# Reshaping a nanobody against a bacterial multidrug transporter

The target is a bacterial multidrug transporter: MRFLVHITCGPEQPTRAALAFFVARAAVEEGHETSVFLAGDAVQLLRDAVLDAAVGLGTGSLREHYDKLVAGGAKFYLSGGSSKARGVSDADLAGKSFEFGNPTLLVRLAAENDKVLCY

Starting nanobody (both chains are numbered sequentially): EVQLVESGGGVVQPGGSLRLSCAASGFSIRNYYLYWYRQAAGIERELIASIIYPDITFYVKSVKGRFTISRDNSENTMYLQMNSLRAEDTGLYYCATRDGRVVGGGYDKHWGQGTLVTVSS

The two are predicted to dock like this:
């Protein structure tokens, strides 16, 4: 199936952010085509400092989940507006695969996917 | 020119083993994301295993523990060792690659031609 995981929590909620990545990881491990759309505070999760530091209580390491998502072919989308507002830079995103998105793309992805999970 | 050529497919009994190879040319596999996909008749290609730099591996649940992805950077070749094969593993197996260092998107892959694996009694 095709899953969209829409995430709006950031490093201020490490348990929830790690859970969201962990659920997306479970979807790729079950053989589902998985897209992850990061909006709002969640655009910060791809900063290396955040990836390395965020550990959820009972939901594991953000970095470990991220690495498995990348290896599992998950497609990452970042809200362009949210990213600009928070100063997410080219340096933060260096070496990472993603596409910028906006609310129109999010709605289109939701319509094209079979299941949508929101965090 | 990026080219991928799969080999090693064939007919095997349930419980048997095969080793697939994916020979790459036109680029160094060291810096690329490397994938194995399979396609059964009448369904879409599905990702089954991958390896990315430096050696992070991924397997879908249906093959984890039975299949092992590996690479040999000096031979510029990726492998899929398939053990304990089942009838549902029958299909066309493709290798694929993309440059994992692309900033700002780009999920397009380069594909091989595929190699057929048939698991039957």
């Amino acid at each position: 199936m095709r899953f969209l995981v829409h995430i709006t929590c950031g490093p201020e909620q490490p348990t929830r952010a790690a859970l969201a990545f962990f659920v997306a990881r479970a979807a790729v491990e079950e053989g589902h085509e998985t897209s992850v759309f990061l909006a709002g505070d969640a655009v910060q999760l791809l900063r290396d400092a955040v990836l390395d530091a965020a550990v959820g209580l009972g939901t594991g390491s953000l970095r470990e989940h991220y690495d498995k998502l990348v290896a599992g072919g998950a497609k990452f989308y970042l809200s362009g507006g949210s990213s600009k507002a928070r100063g997410v830079s080219d340096a933060d995103l260096a070496g990472k695969s993603f596409e910028f998105g906006n609310p129109t793309l999010l709605v289109r992805l939701a319509a094209e996917n079979d299941k949508v999970l929101c965090y | 020119e990026v080219q991928l050529v799969e080999s090693g497919g064939g007919v095997v009994q349930p419980g048997g083993s095969l080793r697939l190879s994916c020979a790459a040319s036109g680029f160094s596999i060291r810096n690329y994301y490397l994938y194995w996909y399979r396609q059964a008749a009448g369904i879409e290609r599905e990702l089954i295993a991958s390896i990315i730099y430096p050696d992070i591996t991924f397997y879908v649940k249906s093959v984890k523990g039975r299949f092992t992805i590996s690479r040999d950077n000096s031979e510029n070749t990726m492998y899929l060792q398939m053990n304990s094969l089942r009838a549902e593993d029958t299909g066309l197996y493709y290798c694929a690659t993309r440059d994992g260092r692309v900033v700002g998107g780009g999920y397009d892959k380069h594909w091989g031609q595929g190699t057929l694996v048939t698991v039957s009694s």

Every structure and change in binding here is a computational prediction, not a measurement.

## Trial 1: F58->Y

Problem: F58, in the nanobody's CDR2 loop, rests against target V28, E29, A71 and G72. What does adding a hydroxyl do?

Solution: Computed binding goes down sharply, and no reliable complex is predicted. The largely nonpolar contact may suit an unsubstituted ring. The starting design remains the template, the best design so far.

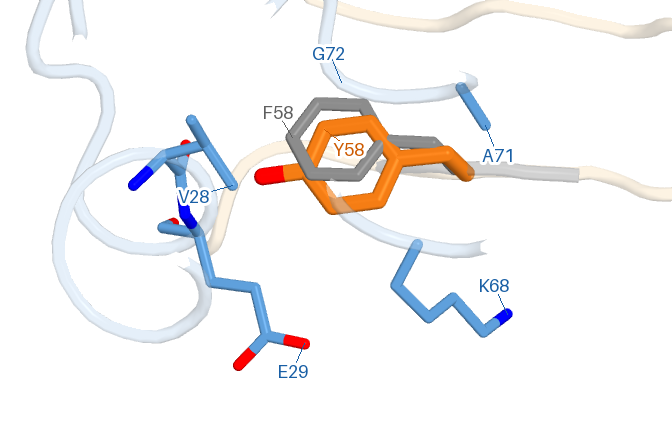
F58->Y overlaid on the template's pose near target V28, E29, A71 and G72, with the old side chain gray, the new one orange and target residues blue. Only one of the repeated predictions is pictured each time, with dashes for its possible hydrogen bonds; the text follows the consensus of the predictions, so the two can differ.

## Trial 2: Y107->M

Problem: Y107 in CDR3 lies against target K75, S97, F98 and E99, and hydrogen bonds to the backbone of F76, S97 and F98. Can methionine stand in?

Solution: Predicted affinity is much lower, so the template stands. With no dependable binding position to inspect, the cause is unclear.

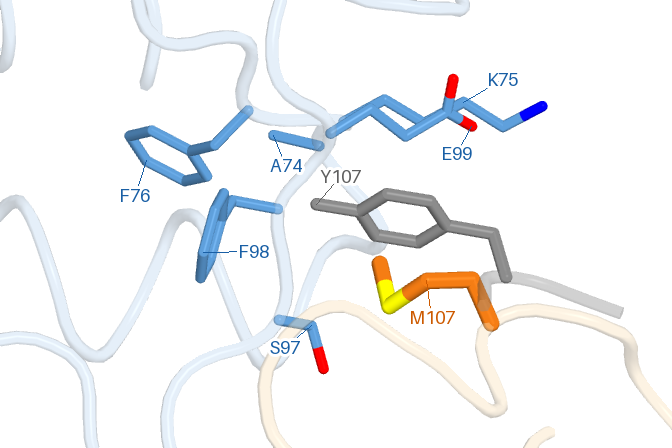
Y107->M overlaid on the template's pose beside target K75, F76 and S97 to E99.

## Trial 3: S50->L

Problem: S50 in CDR2 hydrogen bonds to the backbone of target A71. How does leucine fare?

Solution: The predicted effect is strongly negative, and the nanobody cannot be placed with confidence. Leucine's side chain cannot make that bond and may be too bulky. Serine stays.

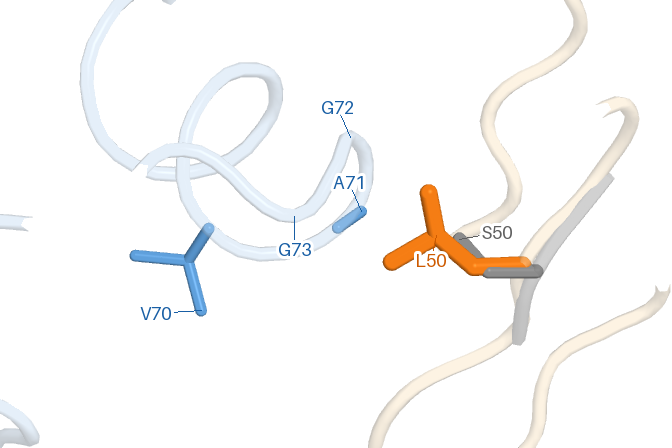
S50->L overlaid on the template's pose near target V70 to G73.

## Trial 4: G104->R + Y107->F

Problem: In CDR3, G104 grazes target K96, F98 and E99, while Y107 bonds to the target backbone. What if one gains a charge and the other loses its hydroxyl?

Solution: Computed binding is about level, and the template is kept. R104 forms a salt bridge with target D90 and touches target F100. F107 loses the hydrogen bonds but contacts target K75, Y77, F98 and E99. Gains and losses may cancel.

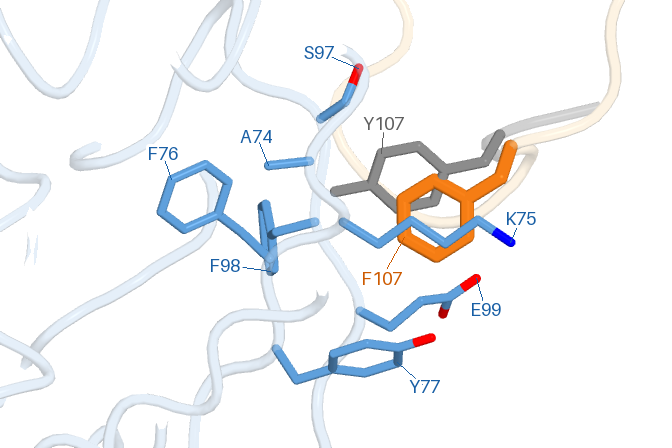
Y107->F among target K75, Y77, F98 and E99.

## Trial 5: G100->N

Problem: G100 in CDR3 only brushes target G95 and S97. What happens with asparagine?

Solution: Predicted affinity is far lower, with no trustworthy pose. The loop may need a backbone shape that glycine adopts most easily. G100 stays.

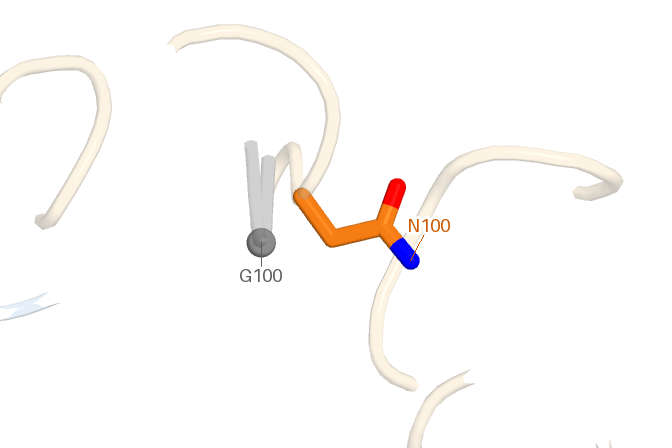
G100->N overlaid on the template's pose, with no target residue close enough to draw.

## Trial 6: G100->R + G106->L

Problem: In CDR3, G100 skims target G95 and S97, and G106 has no lasting contact. What do two large side chains do?

Solution: Computed binding goes down steeply, no clear pose emerges, and both are dropped. Lost loop flexibility is plausible, though their effects cannot be separated.

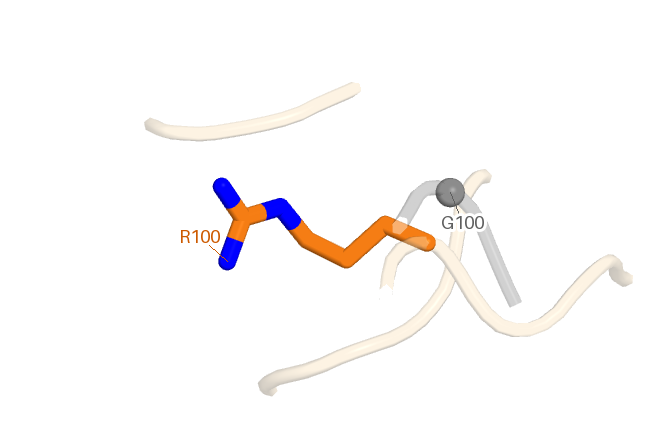
G100->R overlaid on the template's pose, with no target residue in drawing range.

## Trial 7: G100->A + R101->E

Problem: CDR3 neighbors G100 and R101 both lightly touch target G95. What about adding a methyl group and reversing a charge?

Solution: The pair has a large negative predicted effect and no reliable pose, leaving the template unchanged. Losing glycine may again matter, but so may the charge.

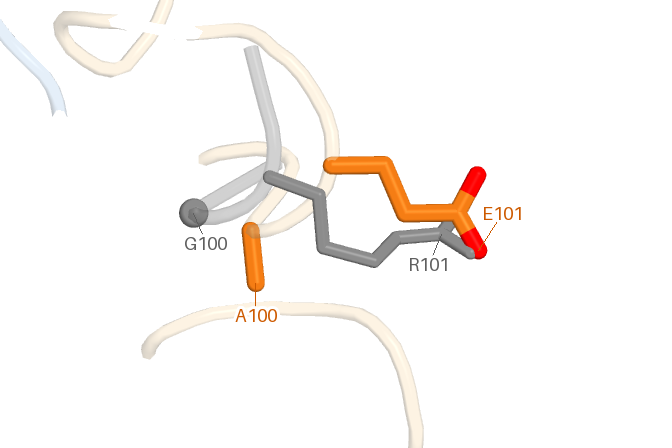
G100->A + R101->E overlaid on the template's pose, with no target residue near enough to show.

## Trial 8: P54->K + V103->I

Problem: P54 in CDR2 has no stable target contact, and V103 in CDR3 leans on target A94. What follows from replacing both?

Solution: Computed binding goes up sharply, making this the new template. K54 stays clear of the target and I103 still meets target A94. Elsewhere, nanobody Y53 now packs against and hydrogen bonds to target D67, and nanobody G104 pairs backbones with target K96. Removing proline may let neighboring Y53 settle, but neither substitution can be credited alone.

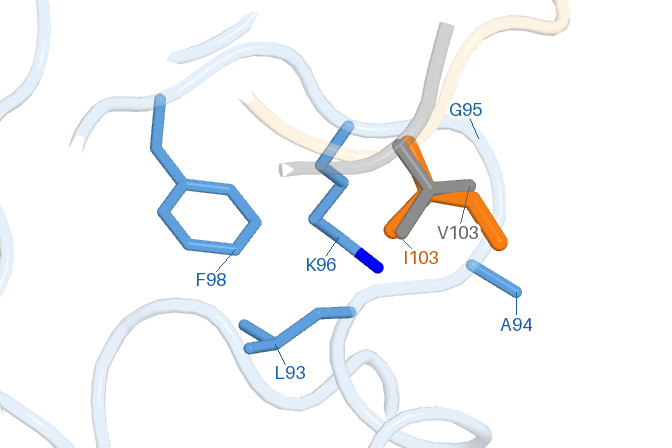
V103->I beside target L93 to K96 and F98.

## Trial 9: Y53->K

Problem: Y53 in CDR2 touches and hydrogen bonds to target D67. Can lysine partner that acid instead?

Solution: Predicted affinity is much lower, and Y53 stays. K53 loses those contacts and sits near target R63, where like charges probably repel.

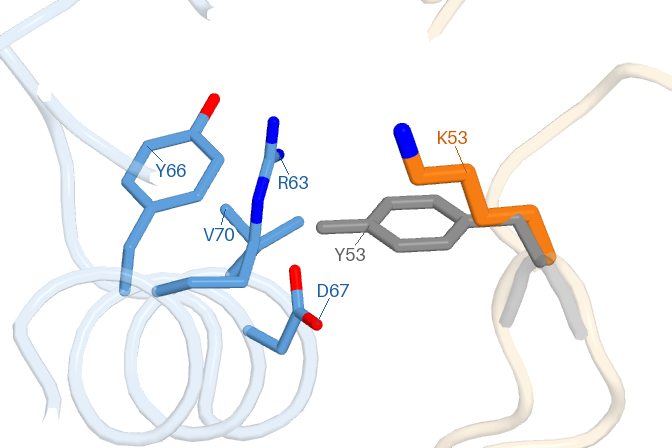
Y53->K near target R63, Y66, D67 and V70.

## Trial 10: Y53->I

Problem: How does nonpolar isoleucine compare with nanobody Y53 against target D67?

Solution: Computed binding goes down, so the template holds. I53 makes no steady contact, probably because it lacks tyrosine's reach and hydroxyl.

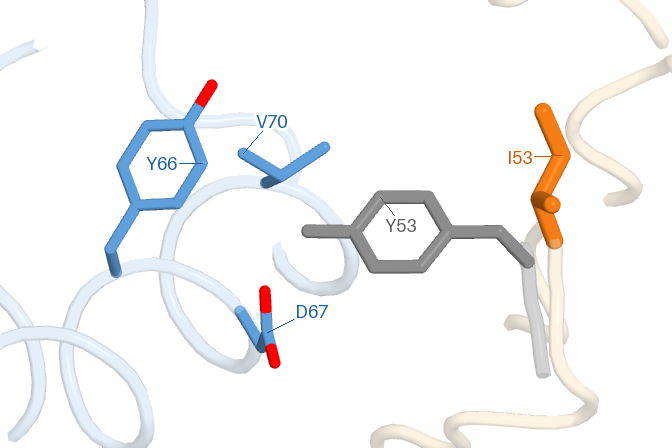
Y53->I near target Y66, D67 and V70.

## Trial 11: I103->T

Problem: I103 in CDR3 rests on target A94. What does a smaller, polar side chain do?

Solution: The predicted effect is positive, and T103 joins the template. It keeps the contact with target A94 and adds a hydrogen bond to the backbone of G95. Threonine likely suits this target loop by offering both a methyl for packing and a hydroxyl for exposed backbone.

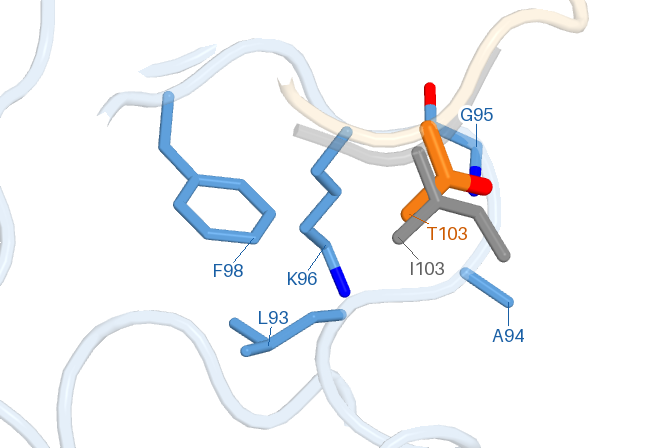
I103->T beside target L93 to K96 and F98.

## Trial 12: Y53->G + Y107->F

Problem: Nanobody Y53 bonds to target D67, and nanobody Y107 to the backbone of target F76, S97 and F98. What does trimming both do?

Solution: Predicted affinity is lower, and neither is kept. G53 loses contact, while F107 sits against target K75, Y77, F98 and E99 without hydrogen bonds. Nanobody R98 and T103 gain packing, but G105 loses its backbone bond to target F98. The missing bonds may outweigh the added packing.

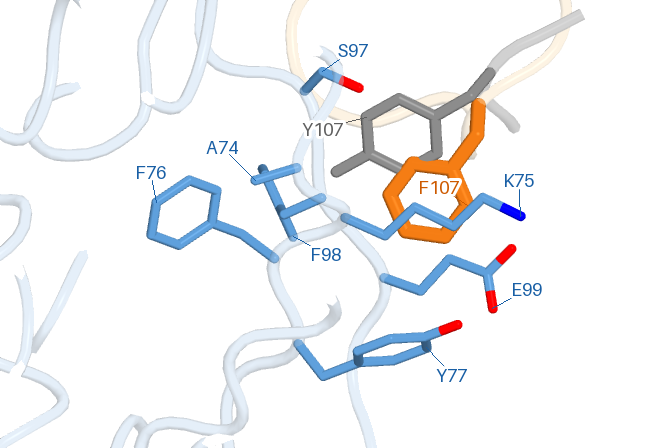
Y107->F beside target K75, Y77, F98 and E99.

## Trial 13: Y107->D

Problem: Besides its hydrogen bonds, nanobody Y107 presses against target K75, S97 and F98. Can a short acid replace it?

Solution: Computed binding is essentially unchanged, so the template stays. D107 touches only target K75, and nanobody G105 loses its bond to target F98. New contacts may compensate: nanobody R98 and T103 meet target S97 and F98 respectively, and the nanobody's G106 backbone bonds to target S97.

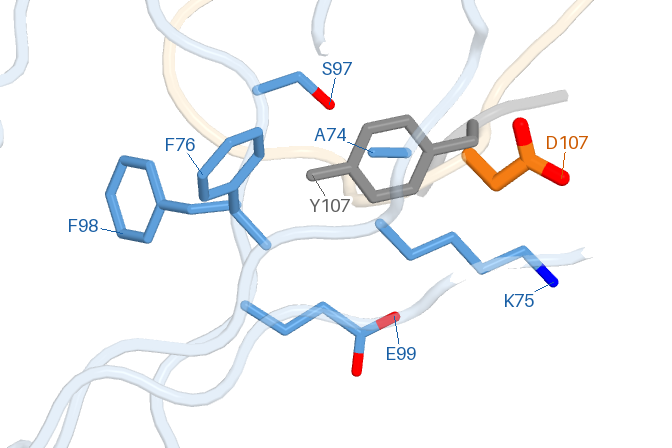
Y107->D near target K75, F76 and S97 to E99.

## Trial 14: Y53->G

Problem: What happens when the only change is removing nanobody Y53's side chain, the partner of target D67?

Solution: The predicted effect is strongly negative, and tyrosine stays. G53 has no lasting contact, suggesting that the link to target D67 matters. The contacts do not settle why the loss is milder alongside Y107->F.

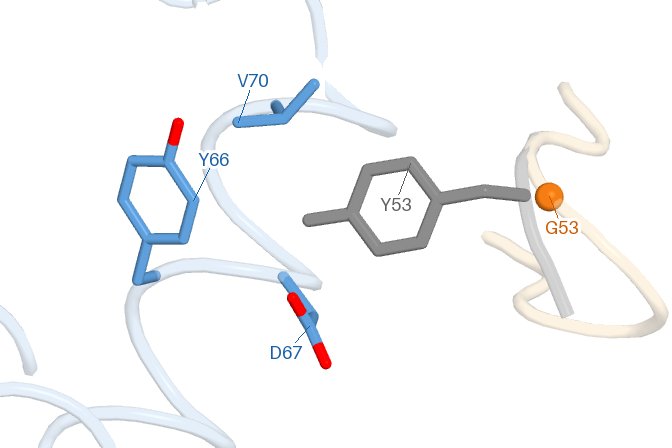
Y53->G near target Y66, D67 and V70.

## Trial 15: G106->E

Problem: G106 in CDR3 has no consistent target partner. Does glutamate find one?

Solution: Computed binding goes down, and glycine is retained. E106 finds no steady partner either, so contacts do not explain the drop.

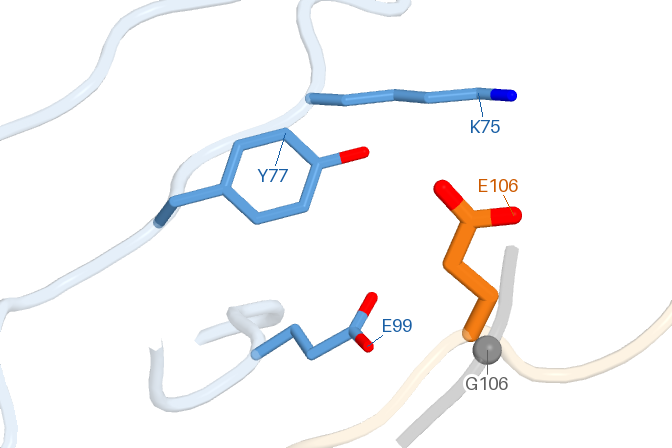
G106->E near target K75, Y77 and E99.

## Trial 16: F58->Y

Problem: Nanobody F58 still lies against target V28, E29, A71 and G72. How does tyrosine fare in the current template?

Solution: Predicted affinity is again far lower, and F58 stays. Y58 hydrogen bonds to the backbone of target V28 but loses contact with E29, while nanobody T103 picks up target L93. The new bond may not repay the cost of fitting a hydroxyl here.

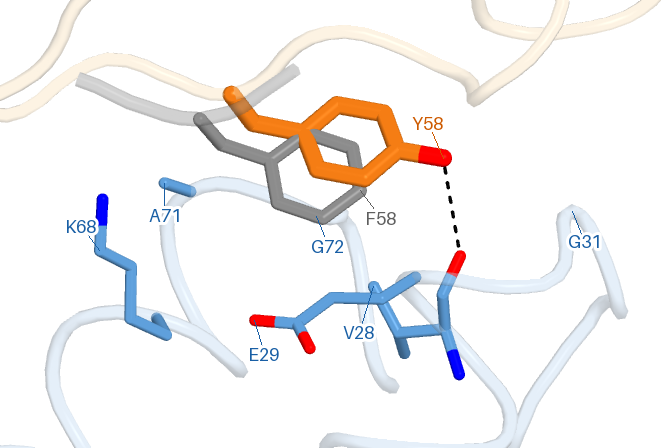
F58->Y among target V28, E29, A71 and G72.

## Trial 17: I56->R + Y107->I

Problem: I56 in CDR2 touches target D67, and Y107 in CDR3 contacts target K75, F76, S97 and F98. How do arginine and isoleucine compare?

Solution: Computed binding goes down heavily, and both are discarded. No convincing pose is predicted, and either substitution could be responsible.

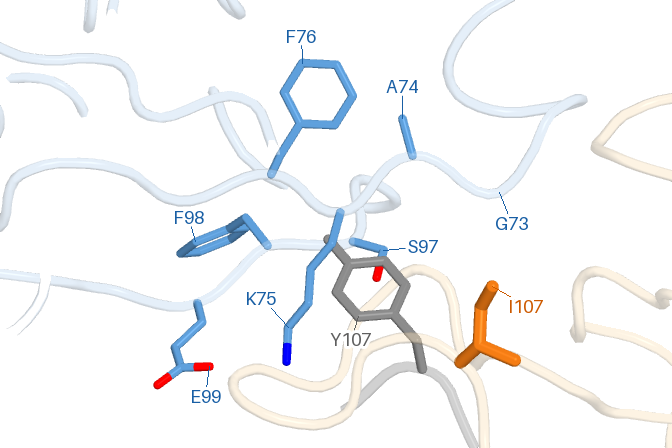
Y107->I overlaid on the template's pose near target K75, F76 and S97 to E99.

## What the target wants

The best design carries P54->K + V103->T, and its predicted affinity is far higher than the starting nanobody's, with a confidently modelled interface.

Final sequence: EVQLVESGGGVVQPGGSLRLSCAASGFSIRNYYLYWYRQAAGIERELIASIIYKDITFYVKSVKGRFTISRDNSENTMYLQMNSLRAEDTGLYYCATRDGRVTGGGYDKHWGQGTLVTVSS

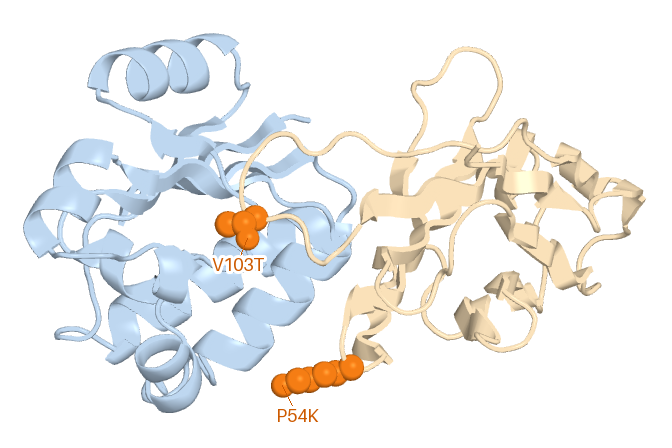
The final complex, with the target pale blue, the nanobody pale orange and side chains that differ from the start as orange spheres.

Against the target's helices, the predictions favor phenylalanine at nanobody position 58, a small hydrogen-bonding serine at 50, and tyrosine at 53 to reach target D67. Lysine at nanobody position 54 accompanies that contact, though it is never tested alone.

Along the target loop from A94 to F98, they favor hydrogen bonds to the backbone, made by nanobody T103's side chain and the backbones of G104 and G105. Nanobody position 107 is less clear-cut: aspartate roughly matches tyrosine, as does phenylalanine paired with G104->R, while methionine fares much worse.

On the nanobody, the predictions argue against a hydroxyl at 58, leucine's bulk at 50, replacing Y53, and giving up the glycines at 100 and 106, even though those two make little direct contact with the target.